A binder for this site on the DUF3127 domain-containing protein from Oscillospiraceae faced a mixed chemical problem. The site's strands and loops present hydrophobic side chains, which favor burial, beside charged and backbone groups, which are costly to bury without a partner.

The target sequence: MKVIGFRKSSFKGDDGQTVSGVNLFLTEKCEKGEGQSCDRVYITDQRLTACGYTPKIGDEVKLEYNRYGKCSGVRLAKF

The starting nanobody (VHH): QVQLQESGGGLVQPGGSLRLSCAASGSISSIFFMGWYRQVPGKERELVATIFDDGQPNFADSARGRFTISRGNAKNTVYLQMNNLKPEDTAVYYCWSLEYGGYFPMTWGQGTQVTVSS

This is the structural model for those sequences.
Amino acid sequence: MKVIGFRKSSFKGDDGQTVSGVNLFLTEKCEKGEGQSCDRVYITDQRLTACGYTPKIGDEVKLEYNRYGKCSGVRLAKF
Amino acid sequence: QVQLQESGGGLVQPGGSLRLSCAASGSISSIFFMGWYRQVPGKERELVATIFDDGQPNFADSARGRFTISRGNAKNTVYLQMNNLKPEDTAVYYCWSLEYGGYFPMTWGQGTQVTVSS
Repeated sequence: MKVIGFRKSSFKGDDGQTVSGVNLFLTEKCEKGEGQSCDRVYITDQRLTACGYTPKIGDEVKLEYNRYGKCSGVRLAKF
Repeated sequence: QVQLQESGGGLVQPGGSLRLSCAASGSISSIFFMGWYRQVPGKERELVATIFDDGQPNFADSARGRFTISRGNAKNTVYLQMNNLKPEDTAVYYCWSLEYGGYFPMTWGQGTQVTVSS
């Protein structure tokens, strides 16, 4: 998936603590005339730090998910 | 349906500056974010910068620190301010937009030529 944008997003968690992270905006391979959706995926700053990914537009990435279906990691796609 | 029109390209010396404009018209209330690609002949288009409807920007490494992106008062115009231009920045620059909840293809403009040469 290609990163076409990202935006910081924060909210209060159940315990009142601020949860900070990033909404990644992703698309599959940019192709003319195809109805490919733009997906939004949220990942916390803590998880970005843990996986060593810094969001950058133009990156090809793979997403990792935990047992709860939440994005737990992002890494650059292997070539 | 959204239509995009780029302007502001031209010939500039290395180290110079240009300001590109992109005016959107038509059904513009649904535009979620806009951005710029550039293309050197024979190469794939490269993402340069994006800006969200709230003004938050992103930049590719090639643009970071040299380019800025902003939206006009009515949020239907986007500007790319390019400073300290290098020969490597020579390309056709395309504006694009993506509607909220939208699909590809994104709406694209016709492009504006930027040439950086002594």

All structures and effects on binding were computed rather than measured. Numbering is sequential along each chain, with no antibody scheme, and residues are the binder's unless called the target's.

## Candidate 1

Incorporating D54R, F59T, G102D and Y103L into the starting design was predicted to reduce affinity. In CDR2, D54 had formed a salt bridge with target R7, so arginine may have introduced repulsion. The variant could not be placed reliably, however, and no substitution could be singled out.

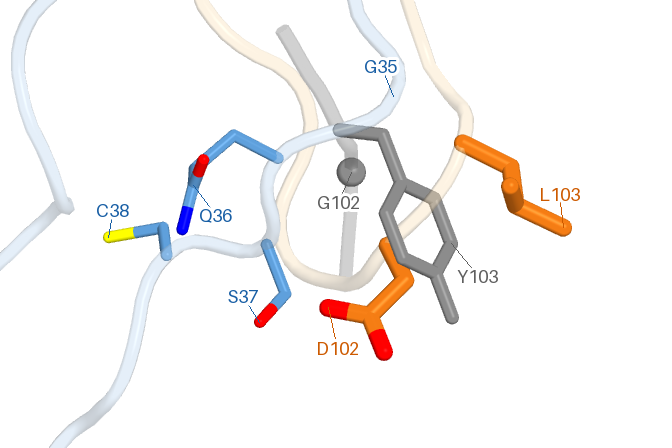
Y103L and G102D laid onto the earlier pose near target Q36, S37 and C38, with old side chains gray, new ones orange and target residues blue. Only one of the repeated predictions is pictured each time, with dashes for its possible hydrogen bonds; the discussion ignores those that don't recur across predictions.

## Candidate 2

The F52L, D54N, L98I and F104D variant was predicted to be far less able to bind. F52 in CDR2 had rested against target G5, F6, R7 and F25. Removing its ring while neutralizing D54 plausibly weakened both packing and charge pairing, though no dependable pose emerged.

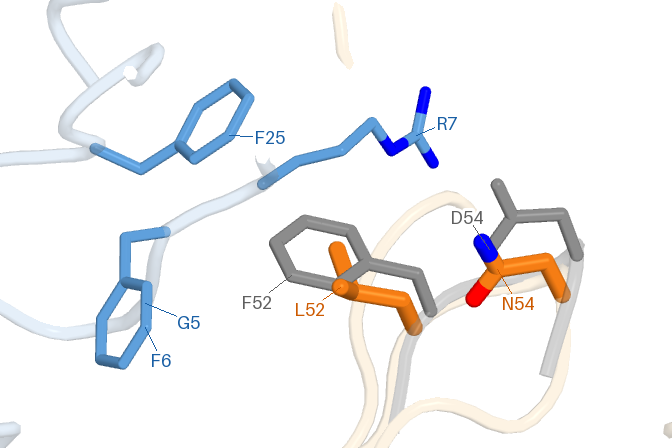
F52L and D54N beside target G5, F6, R7 and F25.

## Candidate 3

The computed verdict on W96M and Y103Q was essentially unchanged binding, and the starting design stayed. Both residues at 96 only grazed target I4, while glutamine gave up Y103's contact with target S37. These CDR3 side chains apparently contributed little, and some lost packing elsewhere was also tolerated.

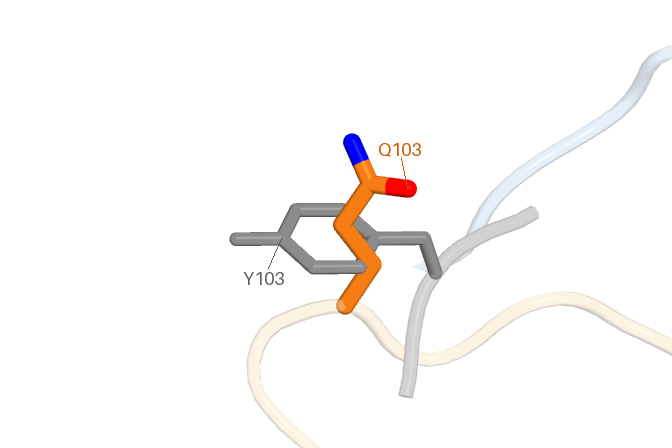
Y103Q, with the old binder laid onto the new pose and no target residue close enough to draw.

## Candidate 4

Incorporating F32L, F52Y, N58K and W96R was expected to reduce affinity sharply. N58 had hydrogen-bonded to the backbone of target F6 and touched target I57. A long, cationic lysine might suit that spot poorly, but four changes and an uncertain pose left the cause open.

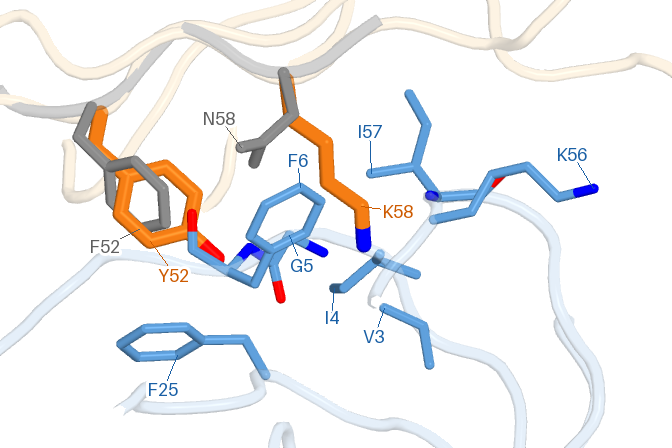
F52Y and N58K laid onto the earlier pose near target G5, F6, F25 and I57.

## Candidate 5

The F32V variant was modelled as better able to bind and became the best design so far. In CDR1, phenylalanine had touched target R7 and F25, whereas valine kept only the latter. W96 now met target I4, L98 reached target F25, and Y103 made a backbone hydrogen bond with target C38. The smaller residue may have let CDR3 settle closer.

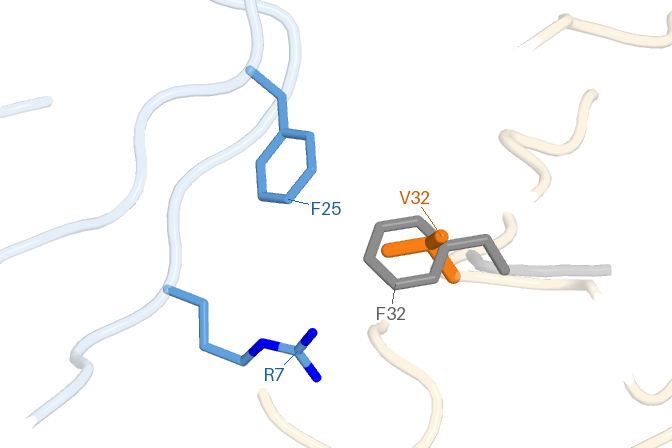
F32V beside target R7 and F25.

## Candidate 6

The predicted verdict on F52I was greatly reduced binding. No reliable pose remained. Isoleucine is hydrophobic but branched, so the surface formed by target G5, F6, R7 and F25 probably needed the flat shape of phenylalanine as well as its nonpolar character.

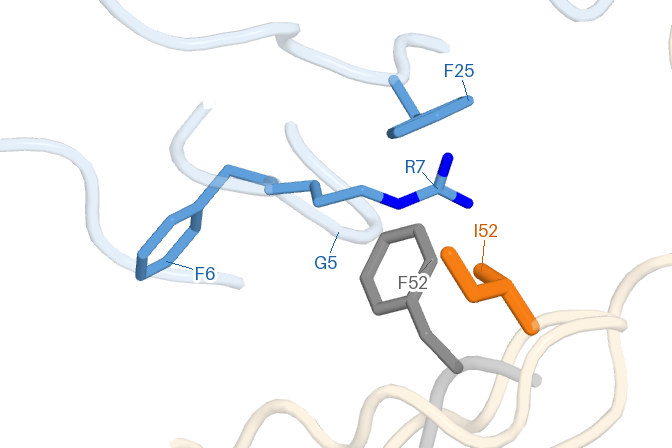
F52I beside target G5, F6, R7 and F25.

## Candidate 7

Incorporating F33M, Q56T, G101R and F104Y was predicted to boost affinity, and all four were carried forward. In CDR3, F104 had by now settled against target F25, C38 and R40. Tyrosine kept that packing and added hydrogen bonds to target R40 and the backbone of target C38.

M33 preserved contacts with target I4, G5 and F25, T56 eased away from target R7, and R101 found no steady partner. Y104 offered the likeliest explanation, but its contribution was not isolated.

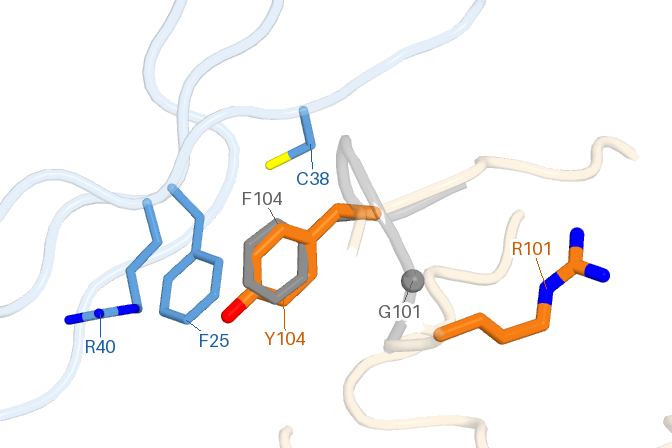
F104Y and G101R, shown with target F25, C38 and R40.

## Candidate 8

The F52Y variant was expected to be far less able to bind than candidate 7. Tyrosine gained a hydrogen bond to the backbone of target F6 but left target F25, while M33 lost target I4 and G5. Accommodating the hydroxyl may have cost more than the new bond repaid.

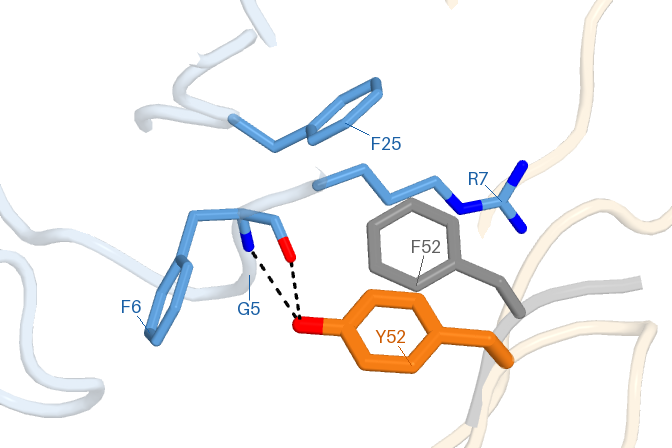
F52Y beside target G5, F6, R7 and F25.

## Candidate 9

The computed verdict on Y104G was reduced binding. Glycine only skimmed target Q36, S37 and C38, losing the ring's packing and the hydrogen bonds to target C38 and R40. Even the backbone bond went, suggesting that the side chain had helped position the loop.

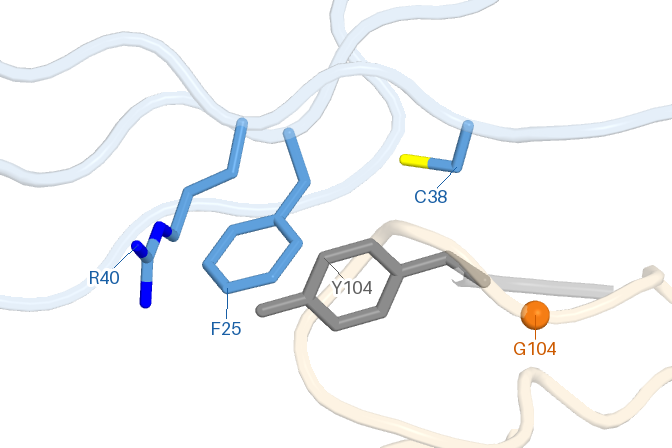
Y104G beside target F25, C38 and R40.

## Candidate 10

Incorporating T50P, F52Y, D53Y and Y104N was predicted to reduce affinity greatly. The set repeated F52Y, removed the charge that paired D53 with target R7, and deleted the ring at 104. Proline might also have distorted CDR2, but no trustworthy pose was available to check.

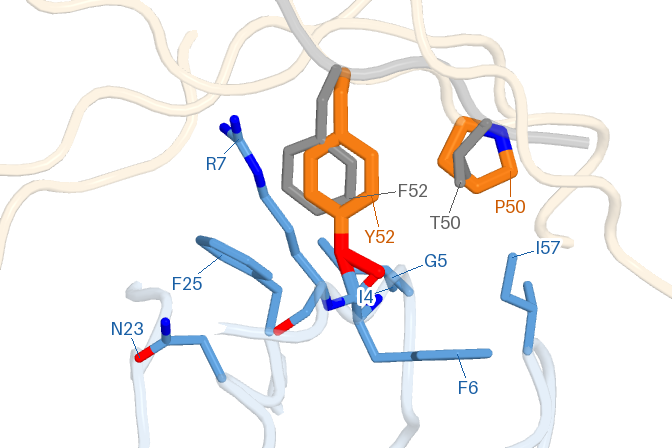
F52Y and T50P near target I4, G5, F6, R7 and F25.

## Candidate 11

The D54I variant was modelled as less able to bind. Isoleucine still lay against target R7 but could not form a salt bridge. New contacts from R45 and W108 to target E31 apparently did not make up for the missing charge pair.

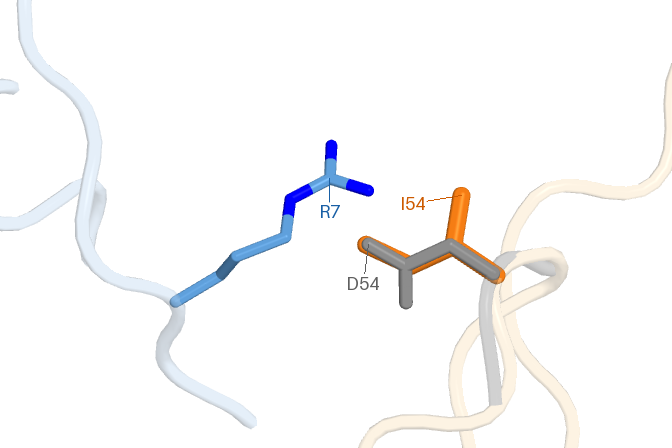
D54I beside target R7.

## Candidate 12

The predicted verdict on D54Y and Y104I was much weaker binding. Y54 hardly reached target R7. I104 kept its packing and backbone bond with target C38 but lost target F25 and R40. Two anchors were probably weakened together, despite a new hydrogen bond from Y100 to target R40.

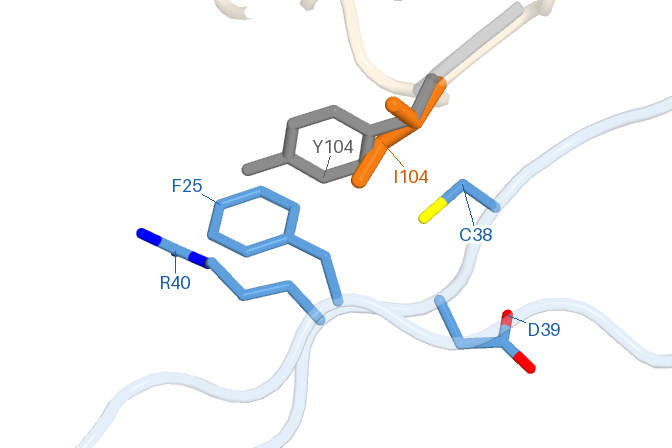
Y104I beside target F25, C38, D39 and R40.

## Candidate 13

Incorporating F52K, D54E, N58D and Y104R was expected to reduce affinity steeply. Rings that had lain against target R7 and R40 became positive side chains, inviting repulsion. That remained an inference, since the complex could not be modelled with confidence.

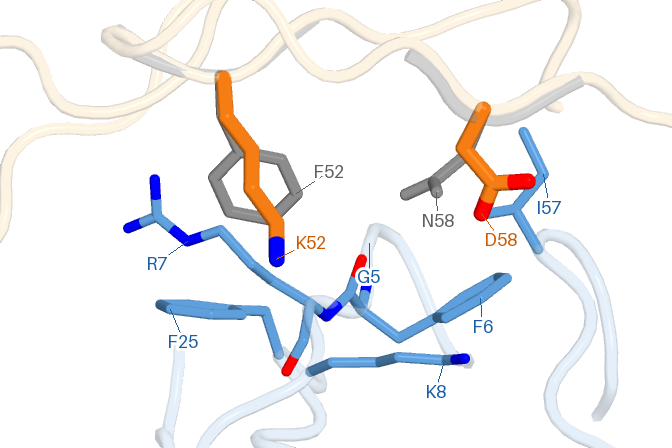
F52K and N58D laid onto the earlier pose near target F6, R7, F25 and I57.

## Candidate 14

The P57T and L98V variant was predicted to be better able to bind, and it replaced candidate 7 as the best design so far. Position 57 in CDR2 had no steady target contact before or after. In CDR3, V98 kept target C38 but released target F25.

Elsewhere, framework Y37 and L47 gained target C30, and T50 hydrogen-bonded to the backbone of target I4. The benefit may have come from a reseating of the binder, which either substitution could have caused.

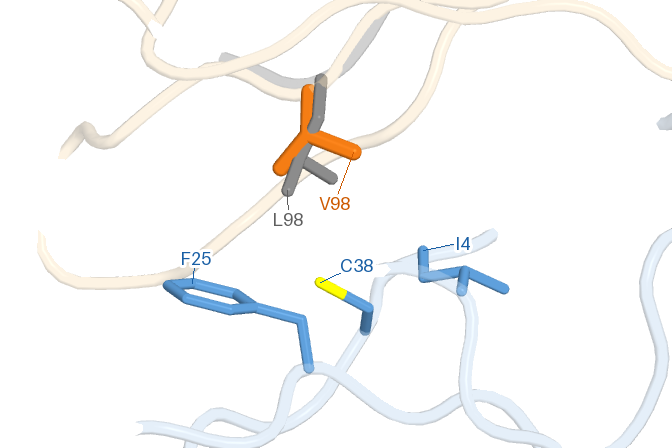
L98V near target I4, F25 and C38.

## Candidate 15

The computed verdict on F52A, D53E, Y104H and P105G was greatly reduced binding. Alanine touched only target R7, and histidine kept its packing but lacked the hydrogen bond to target R40. E53 preserved the salt bridge and position 105 stayed peripheral, making 52 and 104 the likelier sources of the loss.

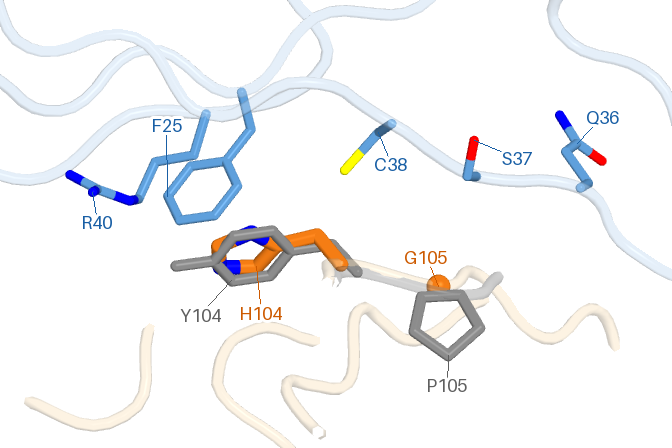
Y104H and P105G near target F25, Q36, S37, C38 and R40.

## Candidate 16

Incorporating F52Y and F59H was predicted to reduce affinity sharply. This time tyrosine retained every packing partner, including target F25, and bonded to the backbone of target F6, while position 59 still only brushed target I57. The contacts did not explain the loss, though it echoed F52Y alone.

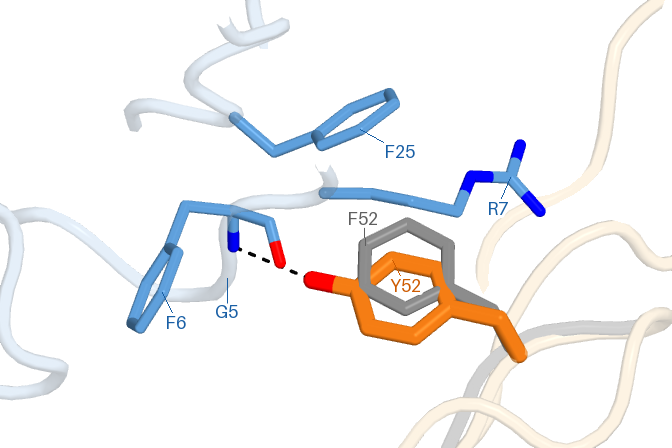
F52Y with target G5, F6, R7 and F25.

## Candidate 17

The Y103R variant was modelled as about equally able to bind and was not kept. Tyrosine had only grazed target S37, whereas arginine hydrogen-bonded to it, and R45 gained a salt bridge with target E31. Such polar bonds compete with water, which may explain why they added little.

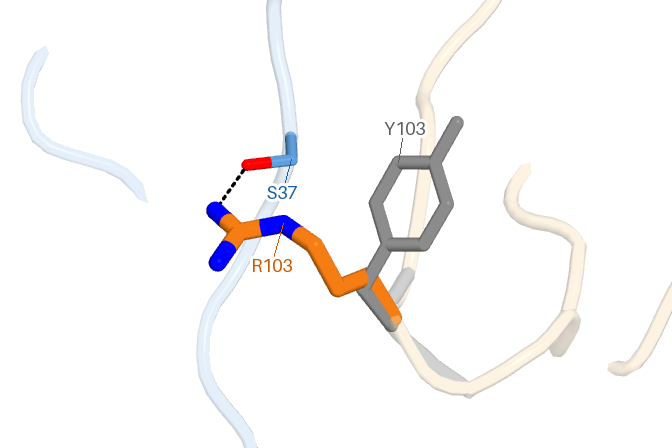
Y103R beside target S37.

## What the predictions favored

The best design overall was candidate 14, predicted to bind far better than the start and with a confidently modelled interface. It carried F32V, F33M, Q56T, P57T, L98V, G101R and F104Y.

Its sequence: QVQLQESGGGLVQPGGSLRLSCAASGSISSIVMMGWYRQVPGKERELVATIFDDGTTNFADSARGRFTISRGNAKNTVYLQMNNLKPEDTAVYYCWSVEYRGYYPMTWGQGTQVTVSS

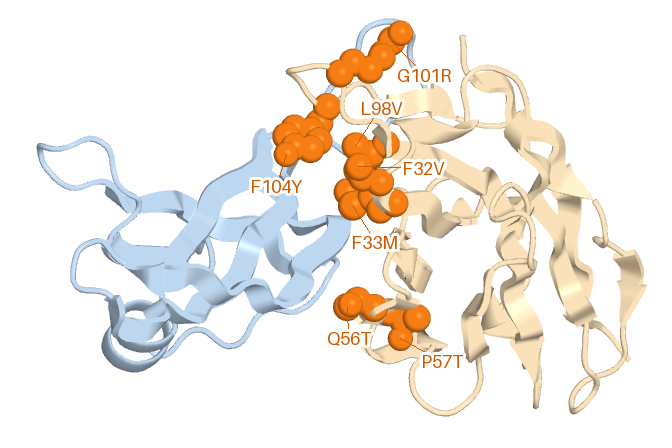
The final complex, with the target pale blue, the binder pale orange and side chains that differ from the start as orange spheres.

The predictions favored two aromatic anchors sharing target F25. One was phenylalanine at 52, lying along target G5, F6 and R7. The other was tyrosine at 104, combining packing with hydrogen bonds to target C38 and R40. Aspartates at 53 and 54 paired with target R7, although only 54 was tested alone. T50 and N58 bonded to the target backbone, and nonpolar M33, L47, W96 and M106 covered target I4.

Around this core, the predictions favored a smaller valine at 32 and, together with P57T, valine at 98, while position 103 tolerated polar replacements. They disfavored removing the charge at 54 or the ring at 104. Above all, they favored leaving F52 alone: every candidate that replaced it, even with tyrosine, was predicted to bind far less well.